# Substitutions in a minibinder for a bAvd-like domain-containing protein

The target is a bAvd-like domain-containing protein from the PVC group.

Target sequence: MRARPPIYTRYYDLLGWLLDRTAKFPKNMRFGLVQKIEAIGLSLLEHFIEALYRKDRGTLYQPVNIELEKLRVFLRLAHDRGLLSGEQLRFAVGEIDEIGRMWHGWAGKAASEADR

Starting binder sequence: DDDDDDEETKAVVEAIVKAAIAEYRANPGDPIAQHRARFRGVARLLDHGDEVKPDGDKLSKAESEILFALGDGDIDKAEKLLAEYLQ

Predicted complex (target, then binder):
Amino acid sequence: MRARPPIYTRYYDLLGWLLDRTAKFPKNMRFGLVQKIEAIGLSLLEHFIEALYRKDRGTLYQPVNIELEKLRVFLRLAHDRGLLSGEQLRFAVGEIDEIGRMWHGWAGKAASEADR
Amino acid sequence: DDDDDDEETKAVVEAIVKAAIAEYRANPGDPIAQHRARFRGVARLLDHGDEVKPDGDKLSKAESEILFALGDGDIDKAEKLLAEYLQ
Repeated sequence: MRARPPIYTRYYDLLGWLLDRTAKFPKNMRFGLVQKIEAIGLSLLEHFIEALYRKDRGTLYQPVNIELEKLRVFLRLAHDRGLLSGEQLRFAVGEIDEIGRMWHGWAGKAASEADR
Repeated sequence: DDDDDDEETKAVVEAIVKAAIAEYRANPGDPIAQHRARFRGVARLLDHGDEVKPDGDKLSKAESEILFALGDGDIDKAEKLLAEYLQ
């Protein structure tokens, strides 16, 4: 198995924690908010795996940034609905922001070069 | 911090935070292991707060300050705040 970069390990740990949280959300949220959060979370994991193997990981730069923003928005909505505490939201968003900075460093230059 | 519930809560918080700090300090020069130590500590504090306060904010202000010092990687600050919390 390929060596995992730090961003992958950080995101993997965050995703595990998030999935544990959404498992506790009320069942009536399952086909709406929970499904969106889980779908975005898993899609991000897939994109980080693809970035390990693709020559052109710069093409993933904006899609991943958009999904990180969607995740922030849906977690804030979960908090507004009383499904996450203020501390849980602040923790998750802090981790997402750090992952976004790491992603910029890992893929941001490649994205600029690909646009040429 | 005056009754049996407060003392039990303090003991749980102490155990979680001390374990996270010890794990962090056992891994000098290993930023991934250091992150995982902090992450585990924060996650455990958040889970404990969830158990004791099902509604509203899950941690006291003092506990939240420890949590975010630990999460920010300010291990010395987290340790100082823990000492103040335990008095």

Every structure here is computed, and every change in binding reflects a model's assessment of the predicted interface rather than a measurement.

## Val42→Ala

What happens when Val42, in the binder's second helix, shrinks to alanine? The substitution is expected to help. Both side chains touch the target's Phe91, while elsewhere the binder's Lys58 leaves target Ser85 and its Ser64 loses a hydrogen bond to target Glu87. These contacts don't explain the gain, though a smaller residue may let the helix settle more comfortably. This variant becomes the parent sequence.

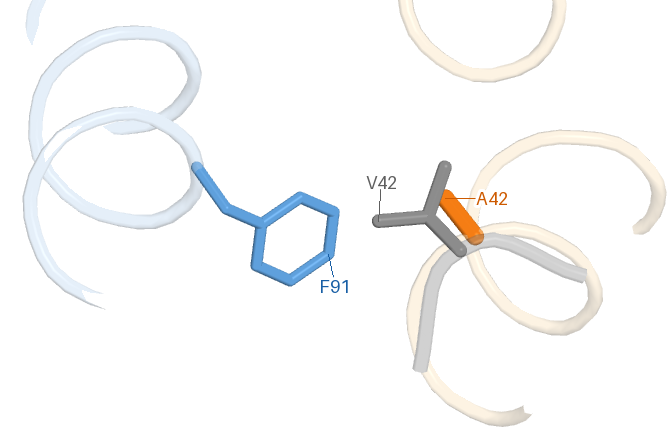
Val42→Ala beside target Phe91, with the old side chain in gray, the new one in orange and the target in blue. These views use one predicted model apiece and draw its polar contacts as dashes; the text follows the consensus of the predictions, so the two can differ.

## Phe39→Tyr

How does a hydroxyl on the binder's Phe39 fare? It is predicted to destabilize the complex severely. From helix 2, phenylalanine lies against the target's Asp13, Leu14, Trp17, Phe91 and Glu95. With tyrosine, the model cannot place the binder reliably, perhaps because this site has no room or partner for the hydroxyl. Phe39 stays.

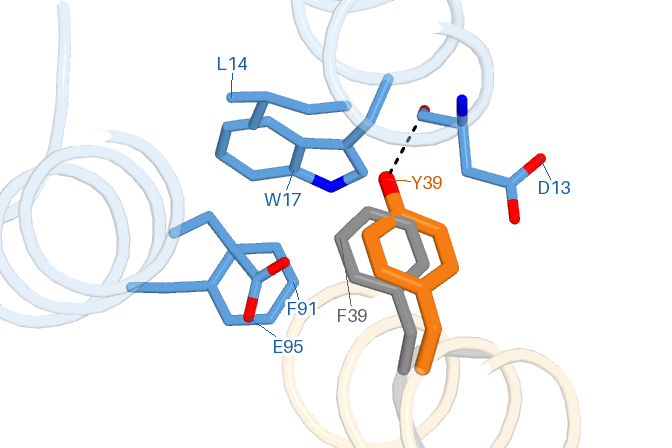
Phe39→Tyr with target Asp13, Leu14, Trp17, Phe91 and Glu95.

## Ser64→Asn/Phe68→Asp

What do asparagine and aspartate do in helix 3? The pair is expected to hurt. Phe68 covers the target's Glu87, Arg90 and Phe91, whereas Asp68 makes only a salt bridge to Arg90. Position 64 merely grazes the target either way. An exposed ion pair may be poor payment for lost aromatic packing, although the two substitutions can't be separated. Neither is kept.

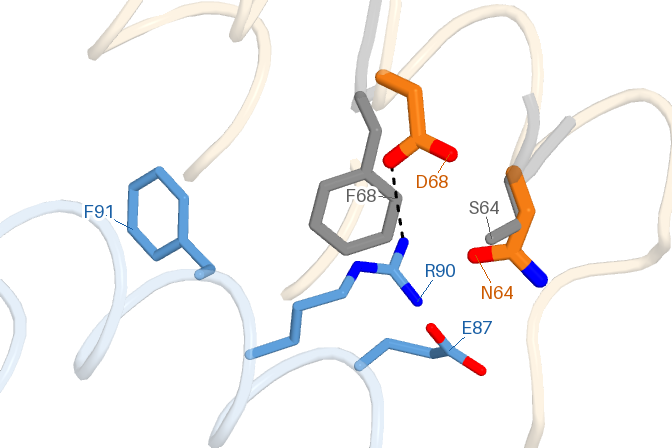
Ser64→Asn/Phe68→Asp near target Glu87, Arg90 and Phe91.

## Glu7→Asp/Phe68→Tyr

How about tyrosine at 68, with a shorter acid in helix 1? This variant is inferior by the score. Position 7 has no lasting target contact in either form. Tyr68 leans on and hydrogen-bonds to the target's Arg90, but gives up the packing against Glu87 and Phe91. The binder's Ser64 regains its bond to Glu87, while its Asp57 presses against that same acid, possibly adding repulsion. The parent sequence stands.

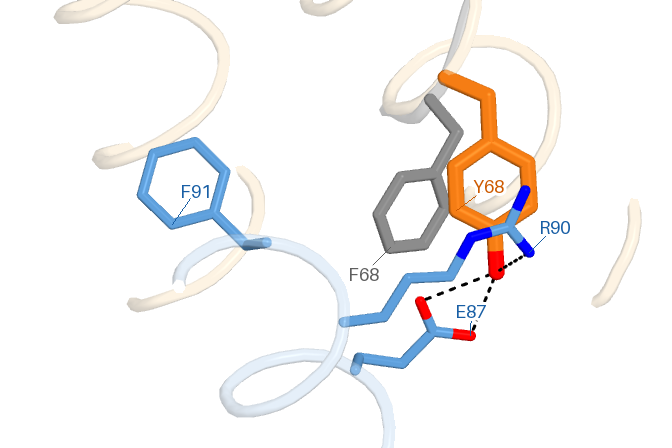
Phe68→Tyr with target Glu87, Arg90 and Phe91.

## Ile32→Leu

Does the branching of Ile32, in helix 2, matter? Leucine is predicted to leave affinity about the same. Isoleucine touches the target's Thr9, and leucine reaches Pro6 as well. The extra contact seems to be worth little, and Ile32 is retained.

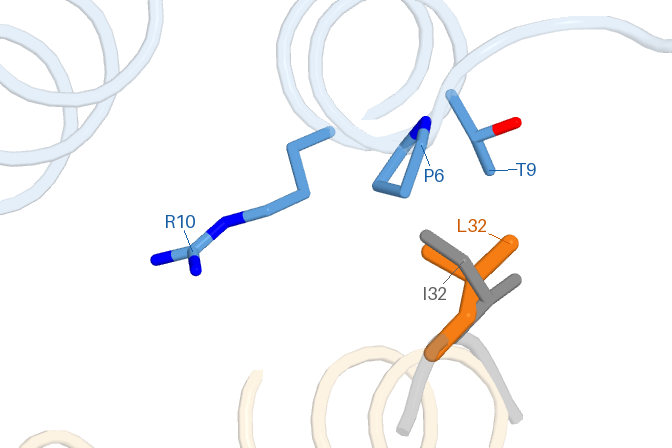
Ile32→Leu beside target Pro6, Thr9 and Arg10.

## Asp50→Met/Phe68→Arg

What comes of methionine in helix 2 and arginine in helix 3? Together they are expected to reduce affinity. Met50 replaces a hydrogen bond to the target's Gln88 with simple packing. Arg68 forms a salt bridge with target Glu87, but it also lies against the positively charged Arg90 and no longer reaches Phe91. Either substitution could be responsible, and both are dropped.

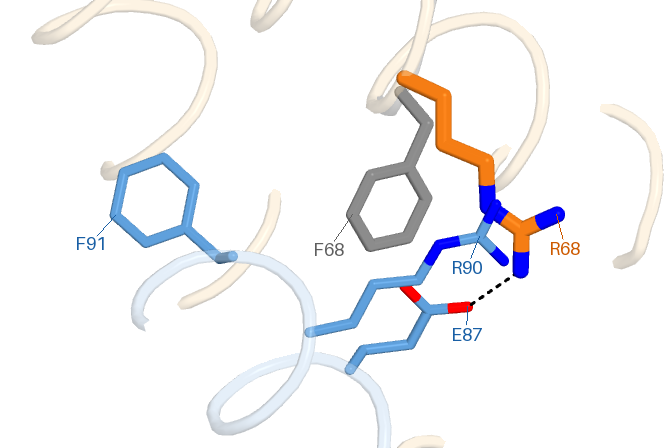
Phe68→Arg among target Glu87, Arg90 and Phe91.

## Ile32→Leu/Arg36→Met

How does the binder respond to leucine at 32 plus methionine one turn along helix 2? The variant is far inferior by the score, and no dependable binding arrangement emerges. In the parent sequence, Arg36 rests against the target's Thr9 and Asp13 and forms a salt bridge with the latter. Since Leu32 alone is roughly neutral, losing that arginine is the likely cause. The pair is discarded.

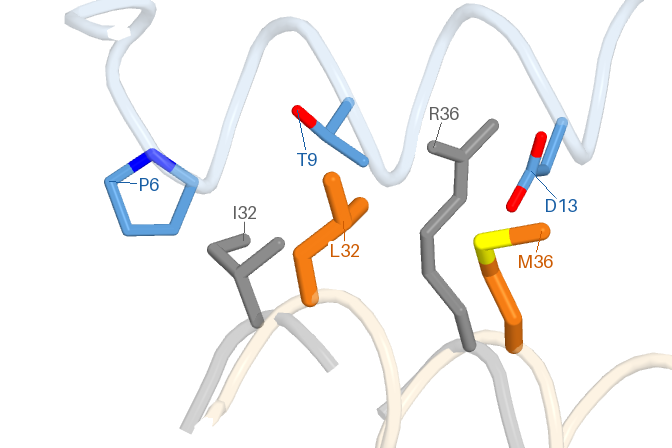
Ile32→Leu/Arg36→Met with target Pro6, Thr9 and Asp13.

## Phe39→Trp/Lys58→Tyr

What about a larger ring at 39 and a tyrosine in the loop after helix 2? This is expected to hurt badly, and the modelled complex becomes too uncertain to read. Lys58 only brushes the target's Glu87, whereas Phe39 sits between Leu14, Trp17 and Phe91. Overfilling that site is a plausible explanation, though Tyr58 may contribute. The parent sequence is unchanged.

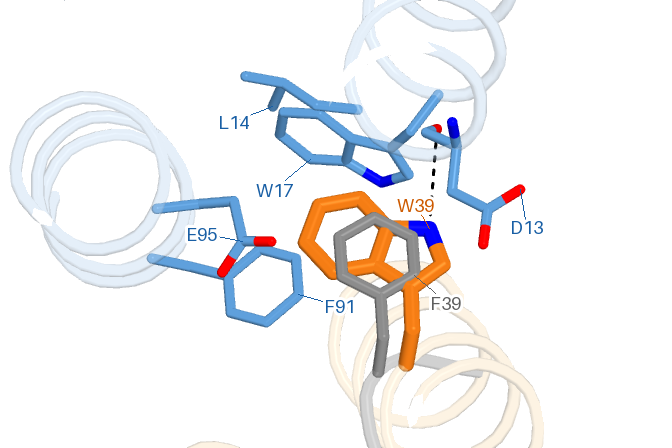
Phe39→Trp with target Asp13, Leu14, Trp17, Phe91 and Glu95.

## Glu65→Asp/Gly71→Tyr

What follows from changing two helix 3 residues that have no regular contact with the target? The pair is predicted to stabilize the complex. Asp65 remains out of contact, but Tyr71 lays its ring against the target's Phe91 and Glu95 and hydrogen-bonds to both the side chain and the backbone of Glu95. That makes tyrosine the likelier source of the gain, though it isn't tested alone. Both substitutions join the parent sequence.

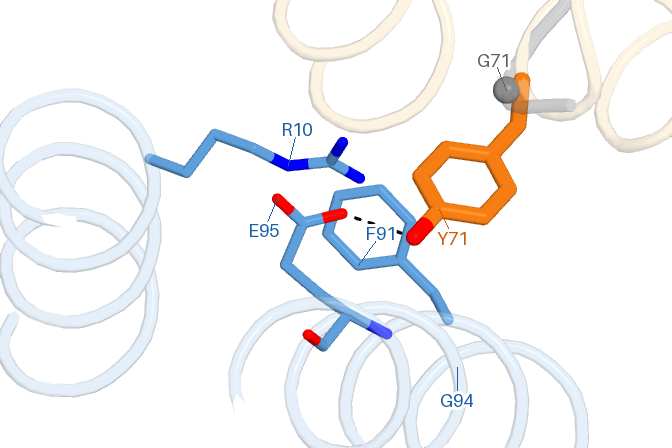
Gly71→Tyr with target Arg10, Phe91, Gly94 and Glu95.

## His35→Tyr/Phe39→Leu

What if helix 2 carries tyrosine at 35 and leucine at 39? A large drop in affinity is predicted, with no trustworthy placement of the binder. His35 lies along the target's Arg10 and hydrogen-bonds to it and to Glu95. Tyrosine may not reproduce that geometry, and leucine lacks the flat face that Phe39 offers target Trp17 and Phe91. The blame can't be divided, and neither is carried forward.

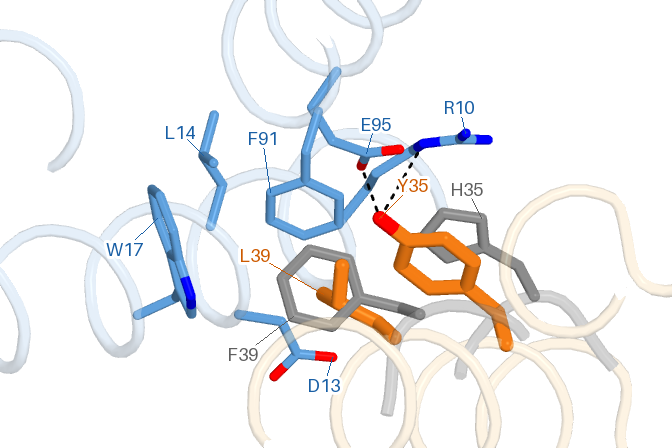
His35→Tyr/Phe39→Leu with target Arg10, Asp13, Leu14, Trp17, Phe91 and Glu95.

## Leu59→Glu/Tyr71→Phe

What is the effect of an acid in the binder's loop, along with removing the hydroxyl at 71? The combination is predicted to destabilize the complex greatly. Phe71 still meets the target's Phe91 and Glu95, but the hydrogen bonds to Glu95 vanish, which suggests they matter. Glu59 may also cost something: it loses leucine's faint contact with target Glu87 and adds negative charge in that neighborhood. Leu59 and Tyr71 remain.

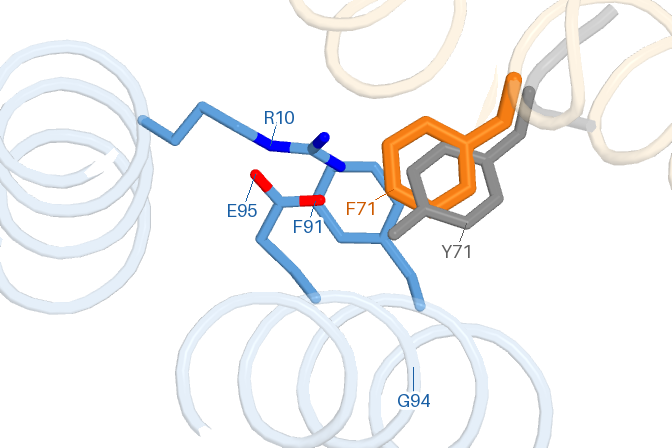
Tyr71→Phe with target Arg10, Phe91, Gly94 and Glu95.

## Ile32→Val

Does a smaller hydrophobic residue at 32 change anything? Predicted binding hardly moves. Valine keeps the contact with the target's Pro6 and loses the one with Thr9, while the binder's Asp50 picks up a hydrogen bond to target Gln88. As with leucine, the exact hydrophobic shape seems unimportant. The parent sequence keeps isoleucine.

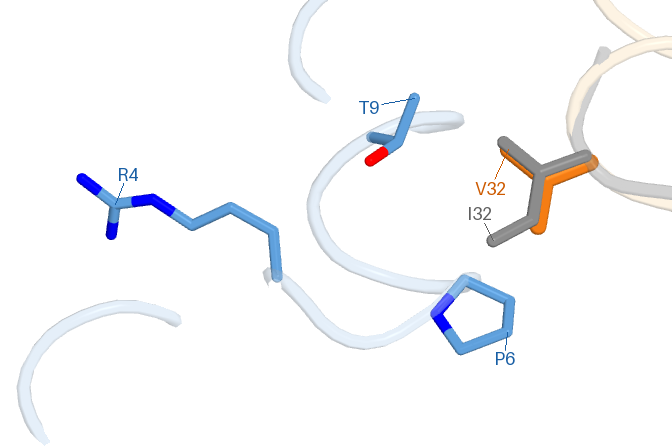
Ile32→Val near target Arg4, Pro6 and Thr9.

## His35→Arg

How does arginine compare with the binder's His35? It is expected to reduce affinity. Arg35 gains a salt bridge with the target's Asp13, but forfeits histidine's hydrogen bonds to Arg10 and Glu95 and sets its positive charge against Arg10. The binder's Ile32 also slips off target Pro6. In this setting the costs appear to outweigh the new bridge, so His35 stays.

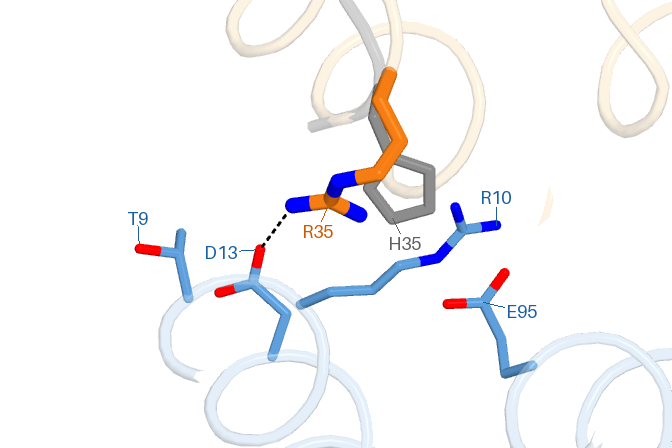
His35→Arg with target Thr9, Arg10, Asp13 and Glu95.

## Ala42→Phe/Ala43→Leu

What happens when two neighboring alanines in helix 2 grow? The change is expected to hurt a great deal, and the model finds no convincing complex. Both methyl groups sit against the target's Phe91, so bulky replacements probably hold the helix away from it. That reading fits the earlier gain from Val42→Ala. Both alanines are retained.

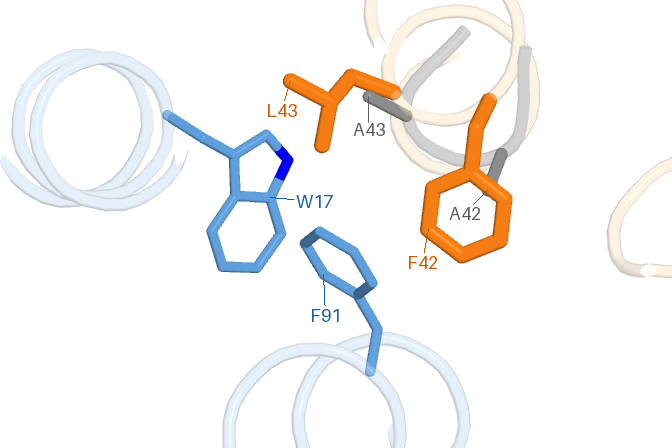
Ala42→Phe/Ala43→Leu beside target Trp17 and Phe91.

## Ile32→Glu/His35→Arg

How does arginine at 35 fare with glutamate one turn away? This pair is expected to enhance affinity. Glu32 trades packing against the target's Pro6 and Thr9 for a hydrogen bond to Thr9. Arg35 again bridges to Asp13 while lying beside Arg10. Elsewhere, the binder's Leu59 settles against target Glu87, while its Arg36 and Phe68 lose their contacts with target Thr9 and Phe91, respectively.

Since Arg35 alone is predicted to hurt, Glu32 makes the difference here, perhaps through its hydrogen bond and by offsetting the clustered positive charges. Whether it would help alongside His35 is untested. The variant becomes the parent sequence.

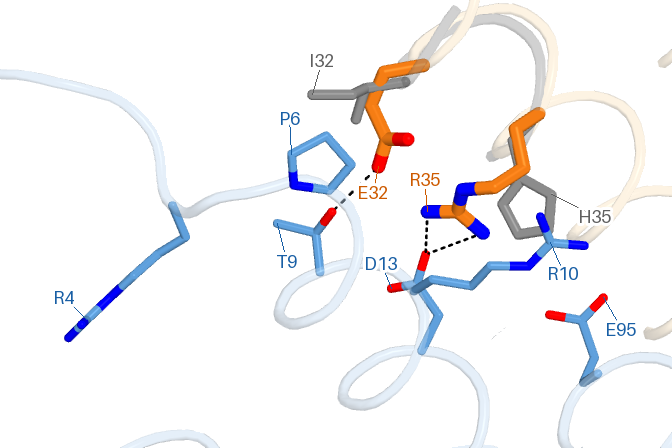
Ile32→Glu/His35→Arg with target Arg4, Pro6, Thr9, Arg10, Asp13 and Glu95.

## Leu46→Ser

What does a small polar residue do at 46 in helix 2? Serine is predicted to destabilize the complex. Leucine spans the target's Trp17, Glu87, Gln88 and Phe91, but serine misses both aromatic rings. The binder's Ala43 gains contact with Phe91, and its Asp47 with target Trp17 and Arg21, apparently without making up for the lost hydrophobic packing. Leu46 stays.

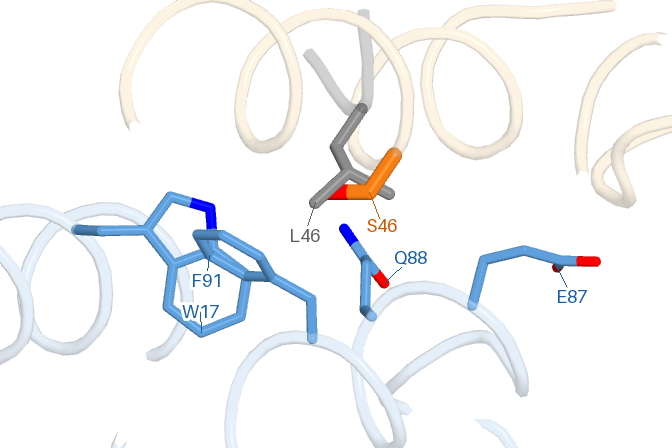
Leu46→Ser with target Trp17, Glu87, Gln88 and Phe91.

## Phe39→Val/Ala43→Ser

What about valine at 39 together with serine at 43? By the score, the variant is inferior. Val39 still touches the target's Phe91 and Glu95 but falls short of Asp13, Leu14 and Trp17, while Ser43 rests on Phe91. The binder's Glu32 and Arg35 also lose their bonds to target Thr9 and Asp13. An underfilled site at 39 is a plausible cause, though serine may play a part. Neither is adopted.

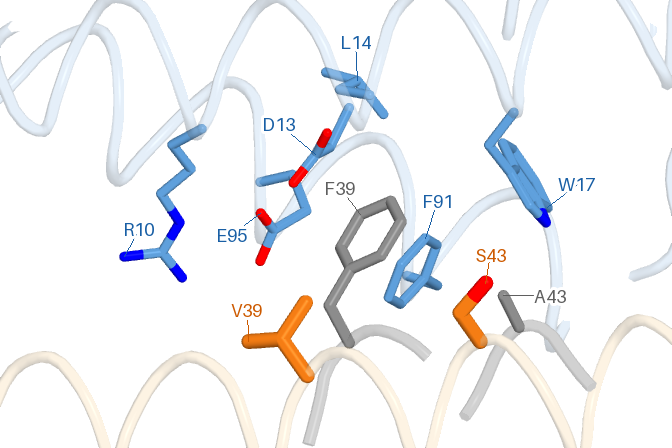
Phe39→Val/Ala43→Ser with target Arg10, Asp13, Leu14, Trp17, Phe91 and Glu95.

## Glu32→Asp/Arg36→Leu

How do a shorter acid at 32 and leucine at 36 compare with the parent sequence? They are expected to reduce affinity. Asp32 touches the target's Pro6 instead of hydrogen-bonding to Thr9, and Leu36 only skims Asp13, where arginine makes a salt bridge. The binder's Phe39 also loses contact with target Trp17. Either missing polar interaction could account for the decline, and the parent sequence stands.

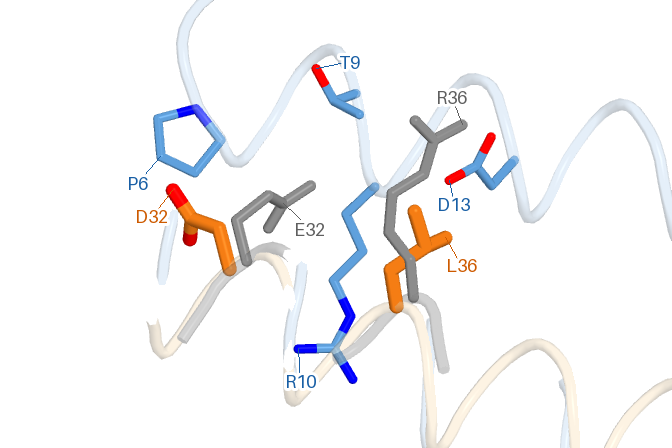
Glu32→Asp/Arg36→Leu with target Pro6, Thr9, Arg10 and Asp13.

## The final design

The best design overall carries Ile32→Glu/His35→Arg/Val42→Ala/Glu65→Asp/Gly71→Tyr. It is far superior to the starting binder by the score, and its interface is predicted with confidence.

Final sequence: DDDDDDEETKAVVEAIVKAAIAEYRANPGDPEAQRRARFRGAARLLDHGDEVKPDGDKLSKAESDILFALYDGDIDKAEKLLAEYLQ

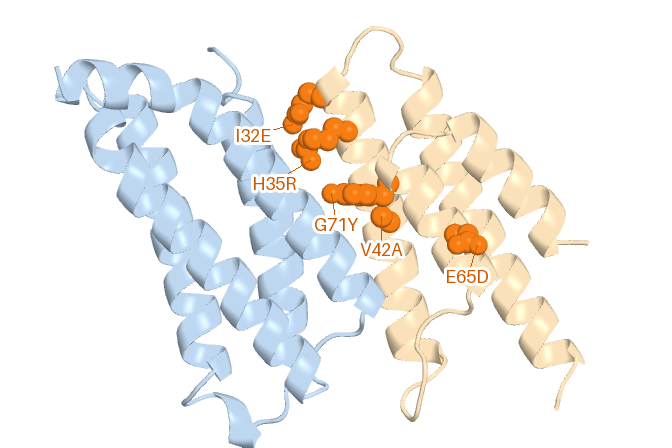
The final complex, with the target in pale blue, the binder in pale orange and the side chains that differ from the start as orange spheres.

## What this target wants from a binder

The predictions favor a closely fitted hydrophobic center over the target's Leu14, Trp17 and Phe91. The binder supplies it from helix 2, with phenylalanine at 39, leucine at 46 and small alanines at 42 and 43. Every variant that replaces Phe39 fares worse, whether the new residue is larger or smaller.

Around that center, they favor well-placed polar groups: arginine at 36 for the target's Asp13, and glutamate at 32 for its Thr9, paired with arginine at 35. The binder's Asp47 and Asp50 form salt bridges with target Arg21, though their value isn't isolated. On helix 3, the preference is for tyrosine at 71, which both packs against target Phe91 and hydrogen-bonds to Glu95, and for phenylalanine at 68, across target Glu87 and Arg90.

The modelled outcomes argue against bulk at 42 and 43, serine at 46, nonpolar replacements for Arg36, and Arg35 beside a hydrophobic Ile32. They also discourage trading Phe68 for a polar or charged residue, as each such variant gains a salt bridge or hydrogen bond yet is predicted to bind less well.